# Nanobody mutations against a Sphingomonas rhodanese domain protein

The target is a rhodanese domain-containing protein from Sphingomonas, and the sequence used may represent one domain of it. Its binding site combines a short strand with neighbouring helices and loops. All structures and binding outcomes described here are computed, and none is an experimental measurement.

Target sequence: MERFEQDVAEMAGLGTAPIEFVAREAGSHPETIDTPALPPRVMAALMAHRLEFEIDVCDLFDAQLRGKAPPLIDARIGRAFRAAHIAGAVHMDADSISSDTLRLLPAAPYIAVYGSDAQRLDAVRVSHEIAKLGFAVKIVNGGFAAWTEQGFPVAQSSAPTHRIAAL

Starting nanobody (VHH): QVQLVESGGGLVRPGGSLRLSCAASGSTENILAMGWYRQAPGKQRELVARITNWGRTDYADSVKGRFTISRDNAKNAVYLQMNSLKPEDTAVYYCNAVDVFGGKREYWGQGTQVTVSS

The two are predicted to dock like this:
């Protein structure tokens, strides 16, 4: 956190060219393709931080094959987990995160969290709760959607054992 | 949605051994840990031993070296091997499971009596 903030502040204060951030406040919002790019040093710092907290689904799968995978949390809703989830994942939504439950996980350099896909924030919300409790965490890039797109194996919870008397 | 059934309690002389068993049934896929608590008359329920899905164990100091917890993941069962039993081990032993699906929940068995006396 502090390194990131320091890096951004240093880049923002250096060049003689103006940074176009302020234009966002006008009564219109420019299209993202039309906004100026950030300075290269700022972008390098931002991307370095992103590489520190994300992992690829292919790397996760390789780690599972070697028996080296981190503890894996499925941050999606319970119904999604029951239907299909990454093998070995444990379901926890943001409301179920606590130090007591996290301490039950194996000791590891970090906990990996995946959500639905690249567009939803479910993994971010769960990871935020984990990090606030002092546990190291990384997010699986692209979530369950990326995992299934690669054709990697999934597991499912048992179907309800009770027969519905929808007879 | 998790049912726990304990067995294996009974009467044993000091220095003897017992093996407790607990089988879990129902929706067990998000159980992270199972274990044993005990409660003697007039005392609070206390942790005896716990084992996680990944094999990490925790023991009460009073039982270390005498009790061993193990897990059979295929049967969703845990076992407590109790050796060198003492009168102080006399209690009702309760199986416990920690489930995290949709929030932290703990499930408890009905308990099994262990009595250590001459």
């Amino acid at each position: 956190m502090e390194r990131f903030e320091q890096d951004v502040a240093e880049m923002a204060g250096l060049g003689t060219a103006p940074i176009e951030f302020v234009a966002r406040e006008a009564g219109s919002h420019p299209e993202t393709i039309d906004t100026p790019a950030l300075p290269p040093r700022v972008m390098a710092a931002l991307m370095a931080h992103r590489l520190e907290f994300e992992i690829d689904v292919c790397d996760l799968f390789d780690a599972q094959l070697r028996g080296k995978a981190p503890p894996l949390i499925d941050a999606r809703i319970g119904r999604a987990f029951r239907a299909a989830h990454i093998a070995g994942a444990v379901h926890m939504d943001a409301d179920s995160i606590s130090s007591d439950t996290l301490r039950l996980l194996p000791a590891a350099p970090y906990i990996a969290v995946y959500g639905s896909d690249a567009q939803r924030l479910d993994a971010v919300r769960v990871s935020h709760e984990i990090a606030k409790l002092g546990f190291a965490v990384k997010i699986v890039n692209g979530g369950f959607a990326a995992w299934t797109e690669q054709g990697f194996p999934v597991a499912q919870s048992s179907a309800p054992t009770h027969r519905i008397a929808a007879l | 949605q998790v049912q726990l059934v304990e067995s294996g309690g009974g009467l044993v002389r000091p220095g003897g051994s017992l093996r407790l068993s607990c089988a879990a049934s129902g929706s067990t896929e998000n159980i992270l840990a199972m274990g044993w608590y005990r409660q003697a008359p007039g005392k609070q329920r206390e942790l005896v031993a716990r084992i996680t899905n990944w094999g990490r164990t925790d023991y009460a100091d009073s039982v270390k070296g005498r009790f061993t917890i193990s897990r059979d993941n295929a049967k969703n069962a845990v076992y407590l091997q109790m050796n060198s039993l003492k009168p102080e081990d006399t209690a009702v032993y309760y199986c416990n499971a920690v489930d995290v699906f949709g929030g932290k929940r703990e499930y408890w068995g009905q308990g099994t009596q262990v009595t250590v006396s001459s």

Residues are numbered sequentially along each chain, not by an antibody scheme. In the starting model, the binder's three CDR loops lie across the target's Val90–Met92 strand, the helix bearing Phe81 and Arg82, and the stretch from Asp100 to Pro106. Each candidate is made from the running best and compared with it.

## V100S

Computed binding is essentially unchanged by V100S. In CDR3, the binder's Val100 rests against target Met92 and Thr101. Serine keeps the Met92 contact and hydrogen-bonds to the target's His91 backbone, while its own backbone bonds to target Ser96. Both it and binder Lys104 lose their packing on Thr101, so polar gains may offset nonpolar losses. The starting design remains the running best.

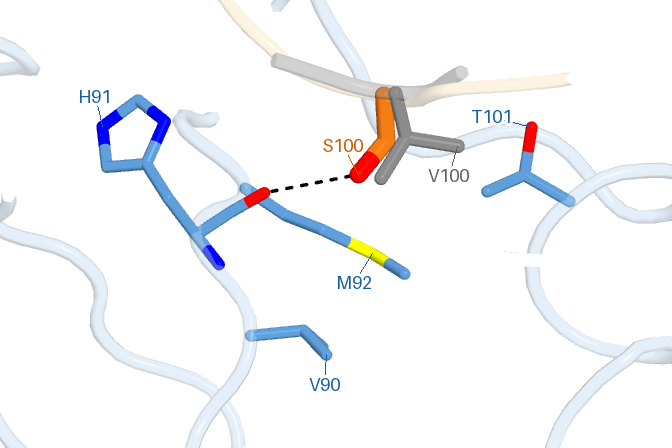
V100S near target Val90, His91, Met92 and Thr101, with the old side chain gray, the new one orange and target residues blue. The close-ups each come from a single predicted structure, whose polar contacts are dashed; the description keeps to bonds found in a majority of the models.

## L32N and G102R

Together, L32N and G102R are expected to hurt severely. Binder Leu32 in CDR1 lies against target Val90 and Leu104, whereas Gly102 in CDR3 only grazes target His91. The candidate cannot be placed reliably on the target. Asparagine may suit the hydrophobic patch poorly, or arginine may crowd the loop, but the effects cannot be separated. Both mutations are dropped.

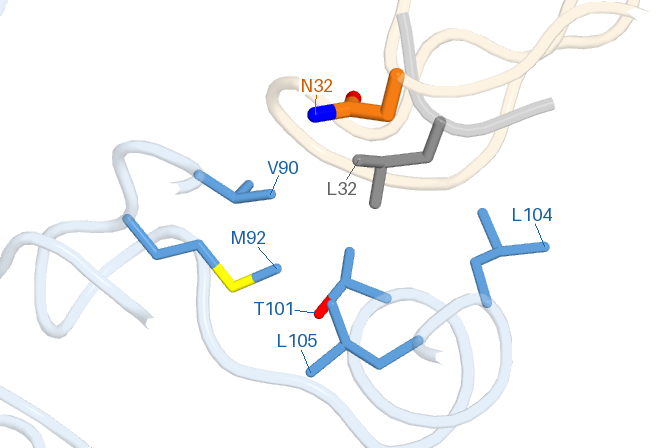
L32N beside target Val90, Met92, Thr101, Leu104 and Leu105.

## T52F and F101L

With T52F and F101L, computed binding falls steeply. The binder's Thr52 in CDR2 touches target Leu104, and its Phe101 in CDR3 nestles among target Gly78, Phe81, Arg82 and His91. No dependable bound arrangement emerges. A ring at position 52 could be too bulky, and leucine at 101 lacks the broad aromatic face, so either could be responsible. Neither is kept.

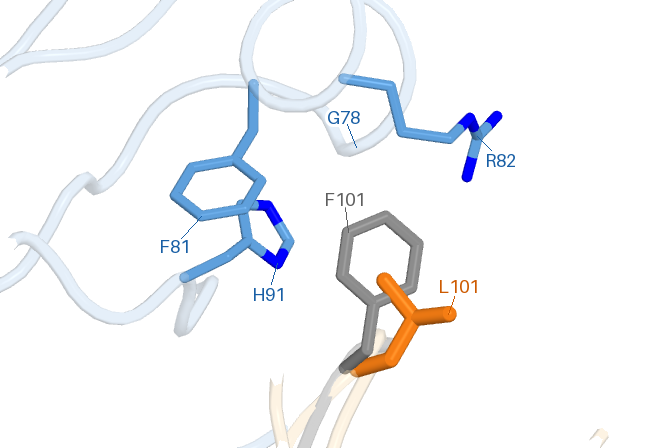
F101L, laid onto the earlier design's pose, with target Gly78, Phe81, Arg82 and His91.

## R50K and V100I

The combination of R50K and V100I sends computed binding far down. Binder Arg50 in CDR2 has only marginal contact with target Leu104, and Val100 sits against target Met92 and Thr101. Although both mutations are conservative, the resulting complex is too uncertain to interpret. Isoleucine might overfill its space, but the contacts do not establish a cause. The pair is discarded.

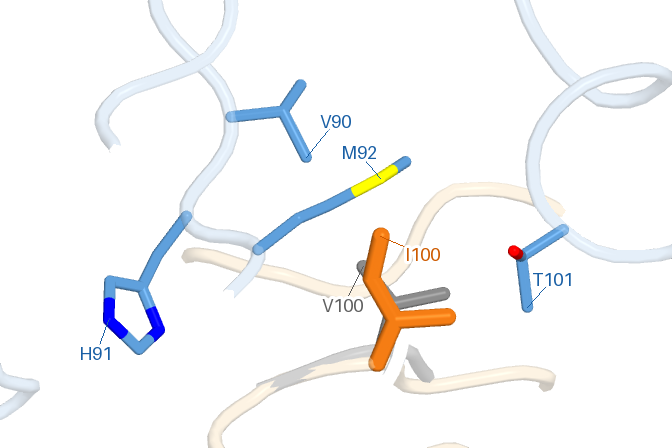
V100I next to target Val90, His91, Met92 and Thr101.

## N30E

N30E is expected to hurt. The binder's Asn30 in CDR1 leans on target His91 and hydrogen-bonds to its backbone. Glutamate, which is longer and lacks an amide donor, makes neither contact and merely brushes target Phe81. The nanobody also shifts, and its Ala33 leaves target Leu104. This suggests that the asparagine helps position CDR1, and it is retained.

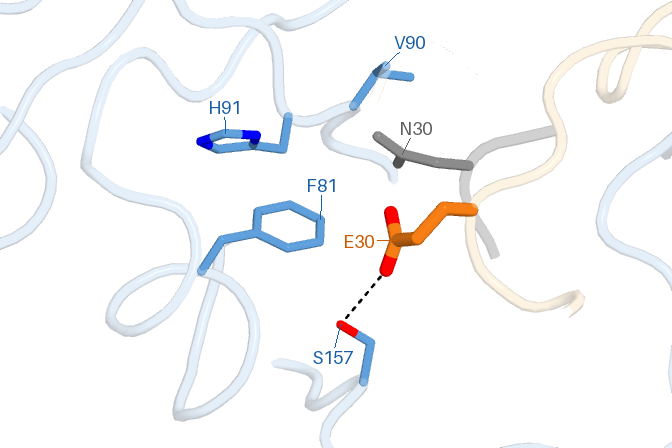
N30E with target Phe81, Val90, His91 and Ser157.

## A33L and K104R

Computed binding stays about level with A33L and K104R. Leucine at position 33 in CDR1 contacts target Leu104, as alanine does. In CDR3, arginine gives up the salt bridge to target Asp100 and the packing on target Thr101 that Lys104 provides.

The pose moves, bringing binder Asn30 against target Val90 while binder Trp54 leaves that residue, and binder Thr52 and Val98 leave target Leu104. These losses do not readily explain an even result. The running best is unchanged.

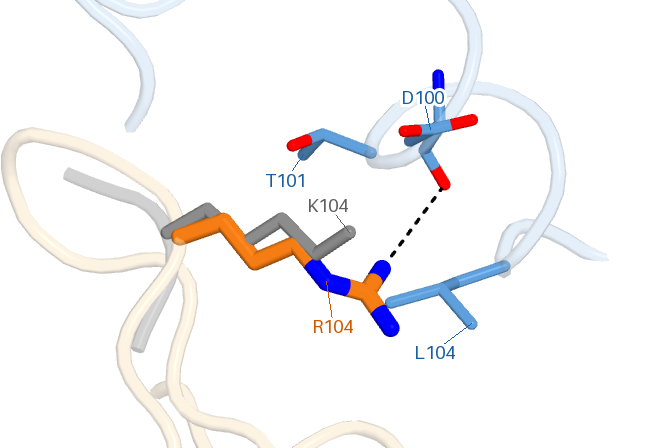
K104R near target Asp100, Thr101 and Leu104.

## G102E

G102E raises computed binding. The binder's Gly102 has no side chain and scarcely reaches target His91, whereas glutamate extends from CDR3 to lie against target Gly78. The added surface contact plausibly accounts for the gain, since no salt bridge appears for the new carboxylate. This candidate becomes the running best.

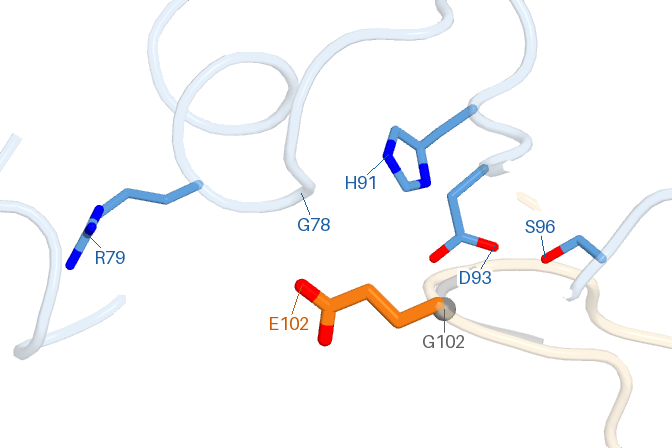
G102E among target Gly78, Arg79, His91, Asp93 and Ser96.

## G103L

Computed binding goes down with G103L. In the running best, the backbone of binder Gly103 in CDR3 hydrogen-bonds to target Ser96. Leucine loses that bond and remains only at the fringe of Ser96. Glycine may permit a backbone shape or close approach that a bulky residue cannot match, and it stays in place.

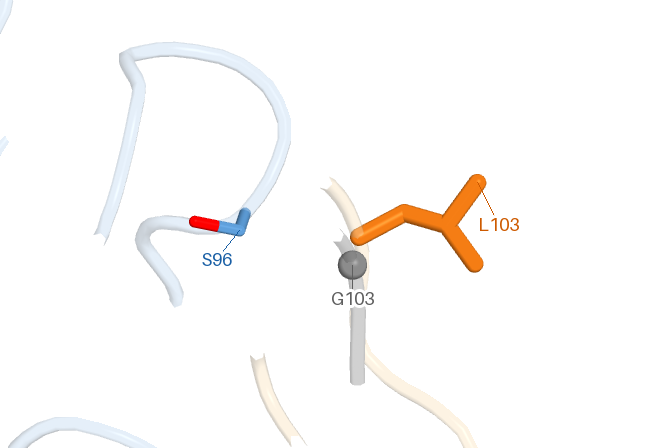
G103L beside target Ser96.

## G26S

G26S makes little difference to computed binding. Binder Gly26 in CDR1 just skims target Ser158, and serine has no persistent contact with the target. The position appears too peripheral for a small side chain to matter. The mutation is not carried forward.

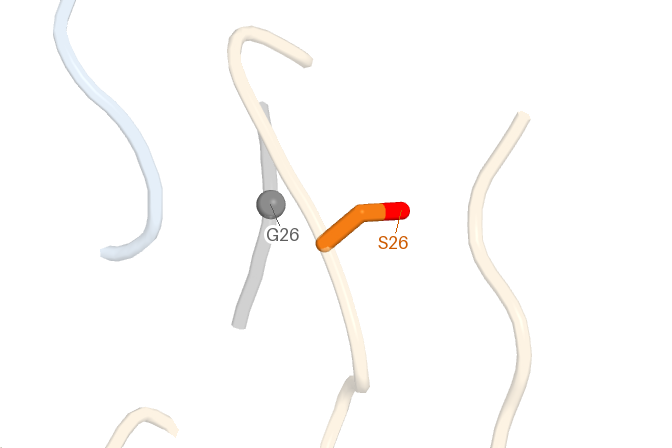
G26S, with no target residue close enough to be drawn.

## N53M

N53M is expected to help. Asn53 in the binder's CDR2 has no lasting target contact, but the flexible, nonpolar methionine reaches target Val90. It probably extends the hydrophobic cover that binder Leu32 and Trp54 provide there.

Other contacts may contribute too. Relative to the running best, binder Glu29 and Lys104 gain salt bridges to target Arg82 and Asp100, respectively, and binder Glu102 gains a hydrogen bond to the target's Gly78 backbone. Met53 joins Glu102 in the new running best.

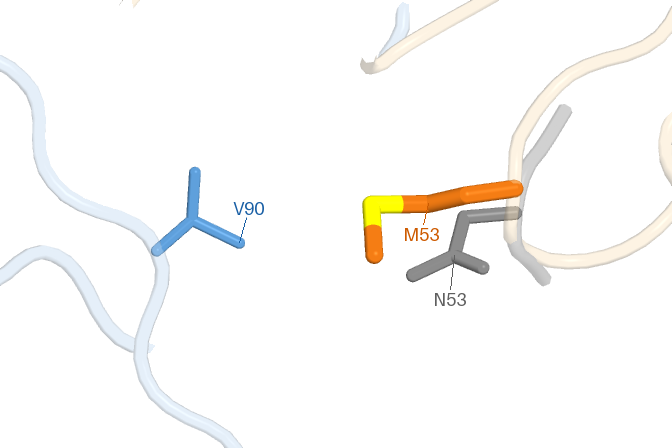
N53M next to target Val90.

## V100T and E102N

Computed binding goes up when V100T and E102N are combined. Threonine resembles valine in shape and keeps its contacts with target Met92 and Thr101. It adds a hydrogen bond to the target's His91 backbone and packs against target Ser96, although the backbone bonds from binder positions 100 and 103 to Ser96 disappear.

Asn102 retains the hydrogen bond to the target's Gly78 backbone, gives up the packing there, and bonds to His91 through its own backbone. Binder Lys104 also settles against Ser96. Closer polar pairing with His91 may explain the gain, but neither mutation can be credited alone. Both enter the running best.

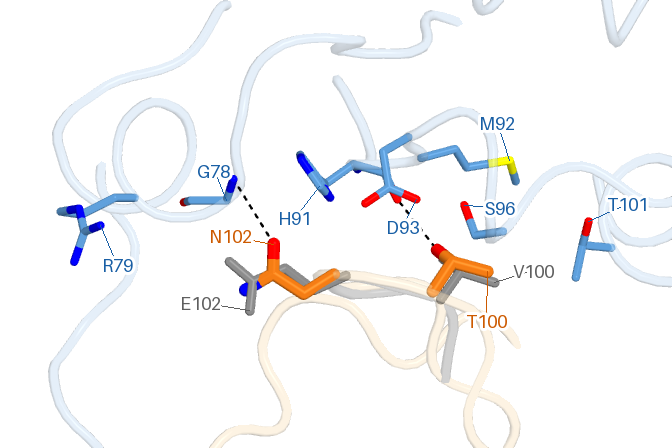
V100T and E102N with target Gly78, Arg79, His91, Met92, Asp93, Ser96 and Thr101.

## T100Y

T100Y causes a large drop in computed binding. Binder Thr100 fits against target Met92, Ser96 and Thr101 while hydrogen-bonding to the His91 backbone. With tyrosine, the prediction yields no trustworthy complex. A space that accepts serine, valine and threonine is probably too small for an aromatic ring. Threonine is kept.

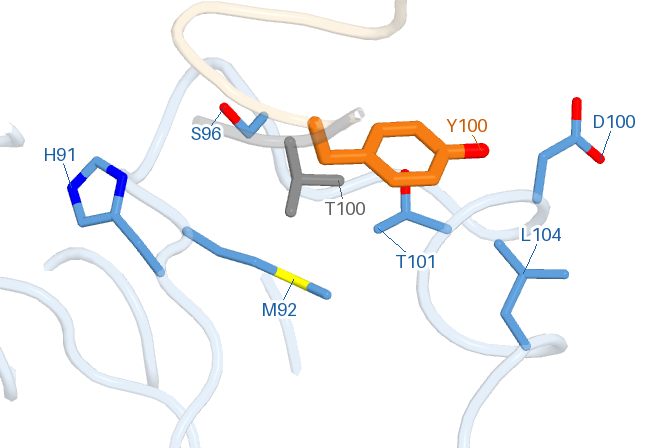
T100Y amid target His91, Met92, Ser96, Asp100, Thr101 and Leu104.

## L32E and F101T

Pairing L32E with F101T is expected to hurt greatly. The first puts a charge where binder Leu32 meets target Val90 and Leu104. The second removes the ring that contacts target Gly78, Phe81, Arg82 and His91. The binding mode becomes uncertain, plausibly because nonpolar packing is lost, though the share of each mutation is unknown. Neither is adopted.

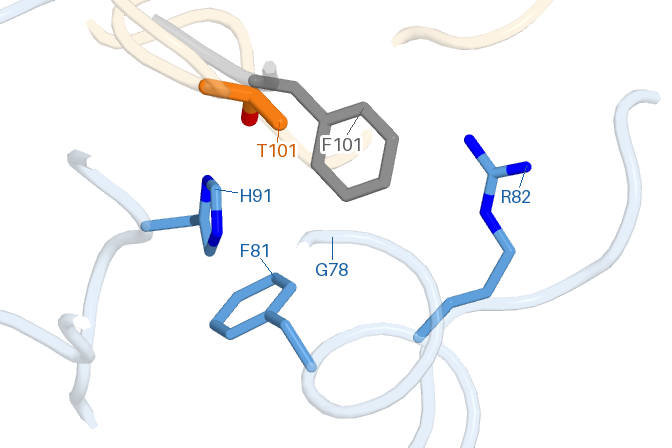
F101T, superimposed on the earlier design's pose, with target Gly78, Phe81, Arg82 and His91.

## N30G

N30G lowers computed binding. Removing the binder's Asn30 side chain eliminates its packing and hydrogen bond with target His91. A new bond from binder Arg56 to the target's Leu104 backbone evidently does not compensate. As with N30E, the result points to the value of a short amide here, and Asn30 remains.

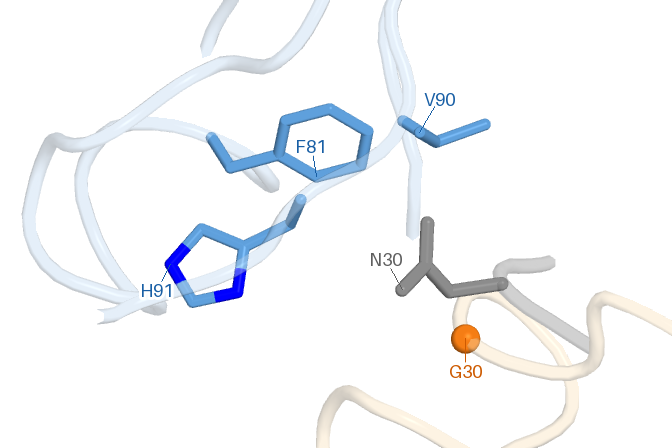
N30G near target Phe81, Val90 and His91.

## R56K

With R56K, computed binding goes down. Arg56 in the binder's CDR2 hydrogen-bonds to the backbones of target Arg103 and Leu105 and lies along target Leu104. Lysine only grazes Arg103 and Leu105, and binder Lys104 loses its contact with target Ser96. Because the charge is preserved, the reach and multiple donors of the guanidinium group seem to be what matters. Arginine is retained.

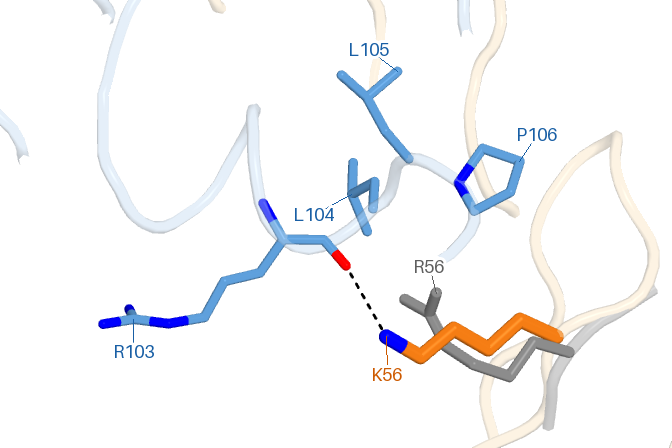
R56K alongside target Arg103, Leu104, Leu105 and Pro106.

## The resulting design and the target's preferences

The best design overall carries N53M, V100T and G102N, the last reached by way of glutamate. Its computed binding is far above that of the starting nanobody, and its interface is predicted with confidence.

Final sequence: QVQLVESGGGLVRPGGSLRLSCAASGSTENILAMGWYRQAPGKQRELVARITMWGRTDYADSVKGRFTISRDNAKNAVYLQMNSLKPEDTAVYYCNAVDTFNGKREYWGQGTQVTVSS

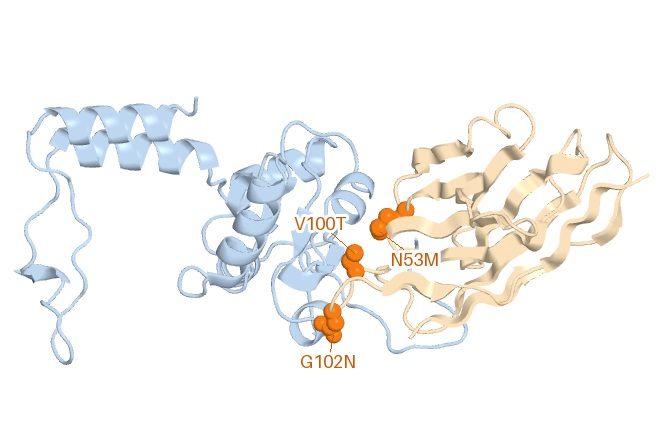
The whole final complex, with the target pale blue, the binder pale orange and side chains that differ from the start as orange spheres.

The predictions favor nonpolar cover over target Val90 and Leu104. Binder Leu32 and Trp54 contact both, Met53 adds to Val90, and Ala33, Arg50, Thr52 and Val98 surround Leu104. Binder Phe101 supplies an aromatic face near target Phe81 and His91. Every candidate replacing Leu32 or Phe101 fares much worse, although each carries another mutation as well.

They also favor side chains that hydrogen-bond to the target's backbone: Asn30 and Thr100 to His91, Asn102 to Gly78, and Arg56 to Arg103 and Leu105. Binder position 100 suits a small residue, and position 102 does well with glutamate or, alongside Thr100, asparagine. Salt bridges from binder Glu29 to target Arg82 and from binder Lys104 to target Asp100 complete the interface, though neither is shown to be essential.

The changes to avoid, according to the predictions, are a large ring at binder position 100, bulk in place of Gly103, loss of the Asn30 amide, and lysine in place of Arg56.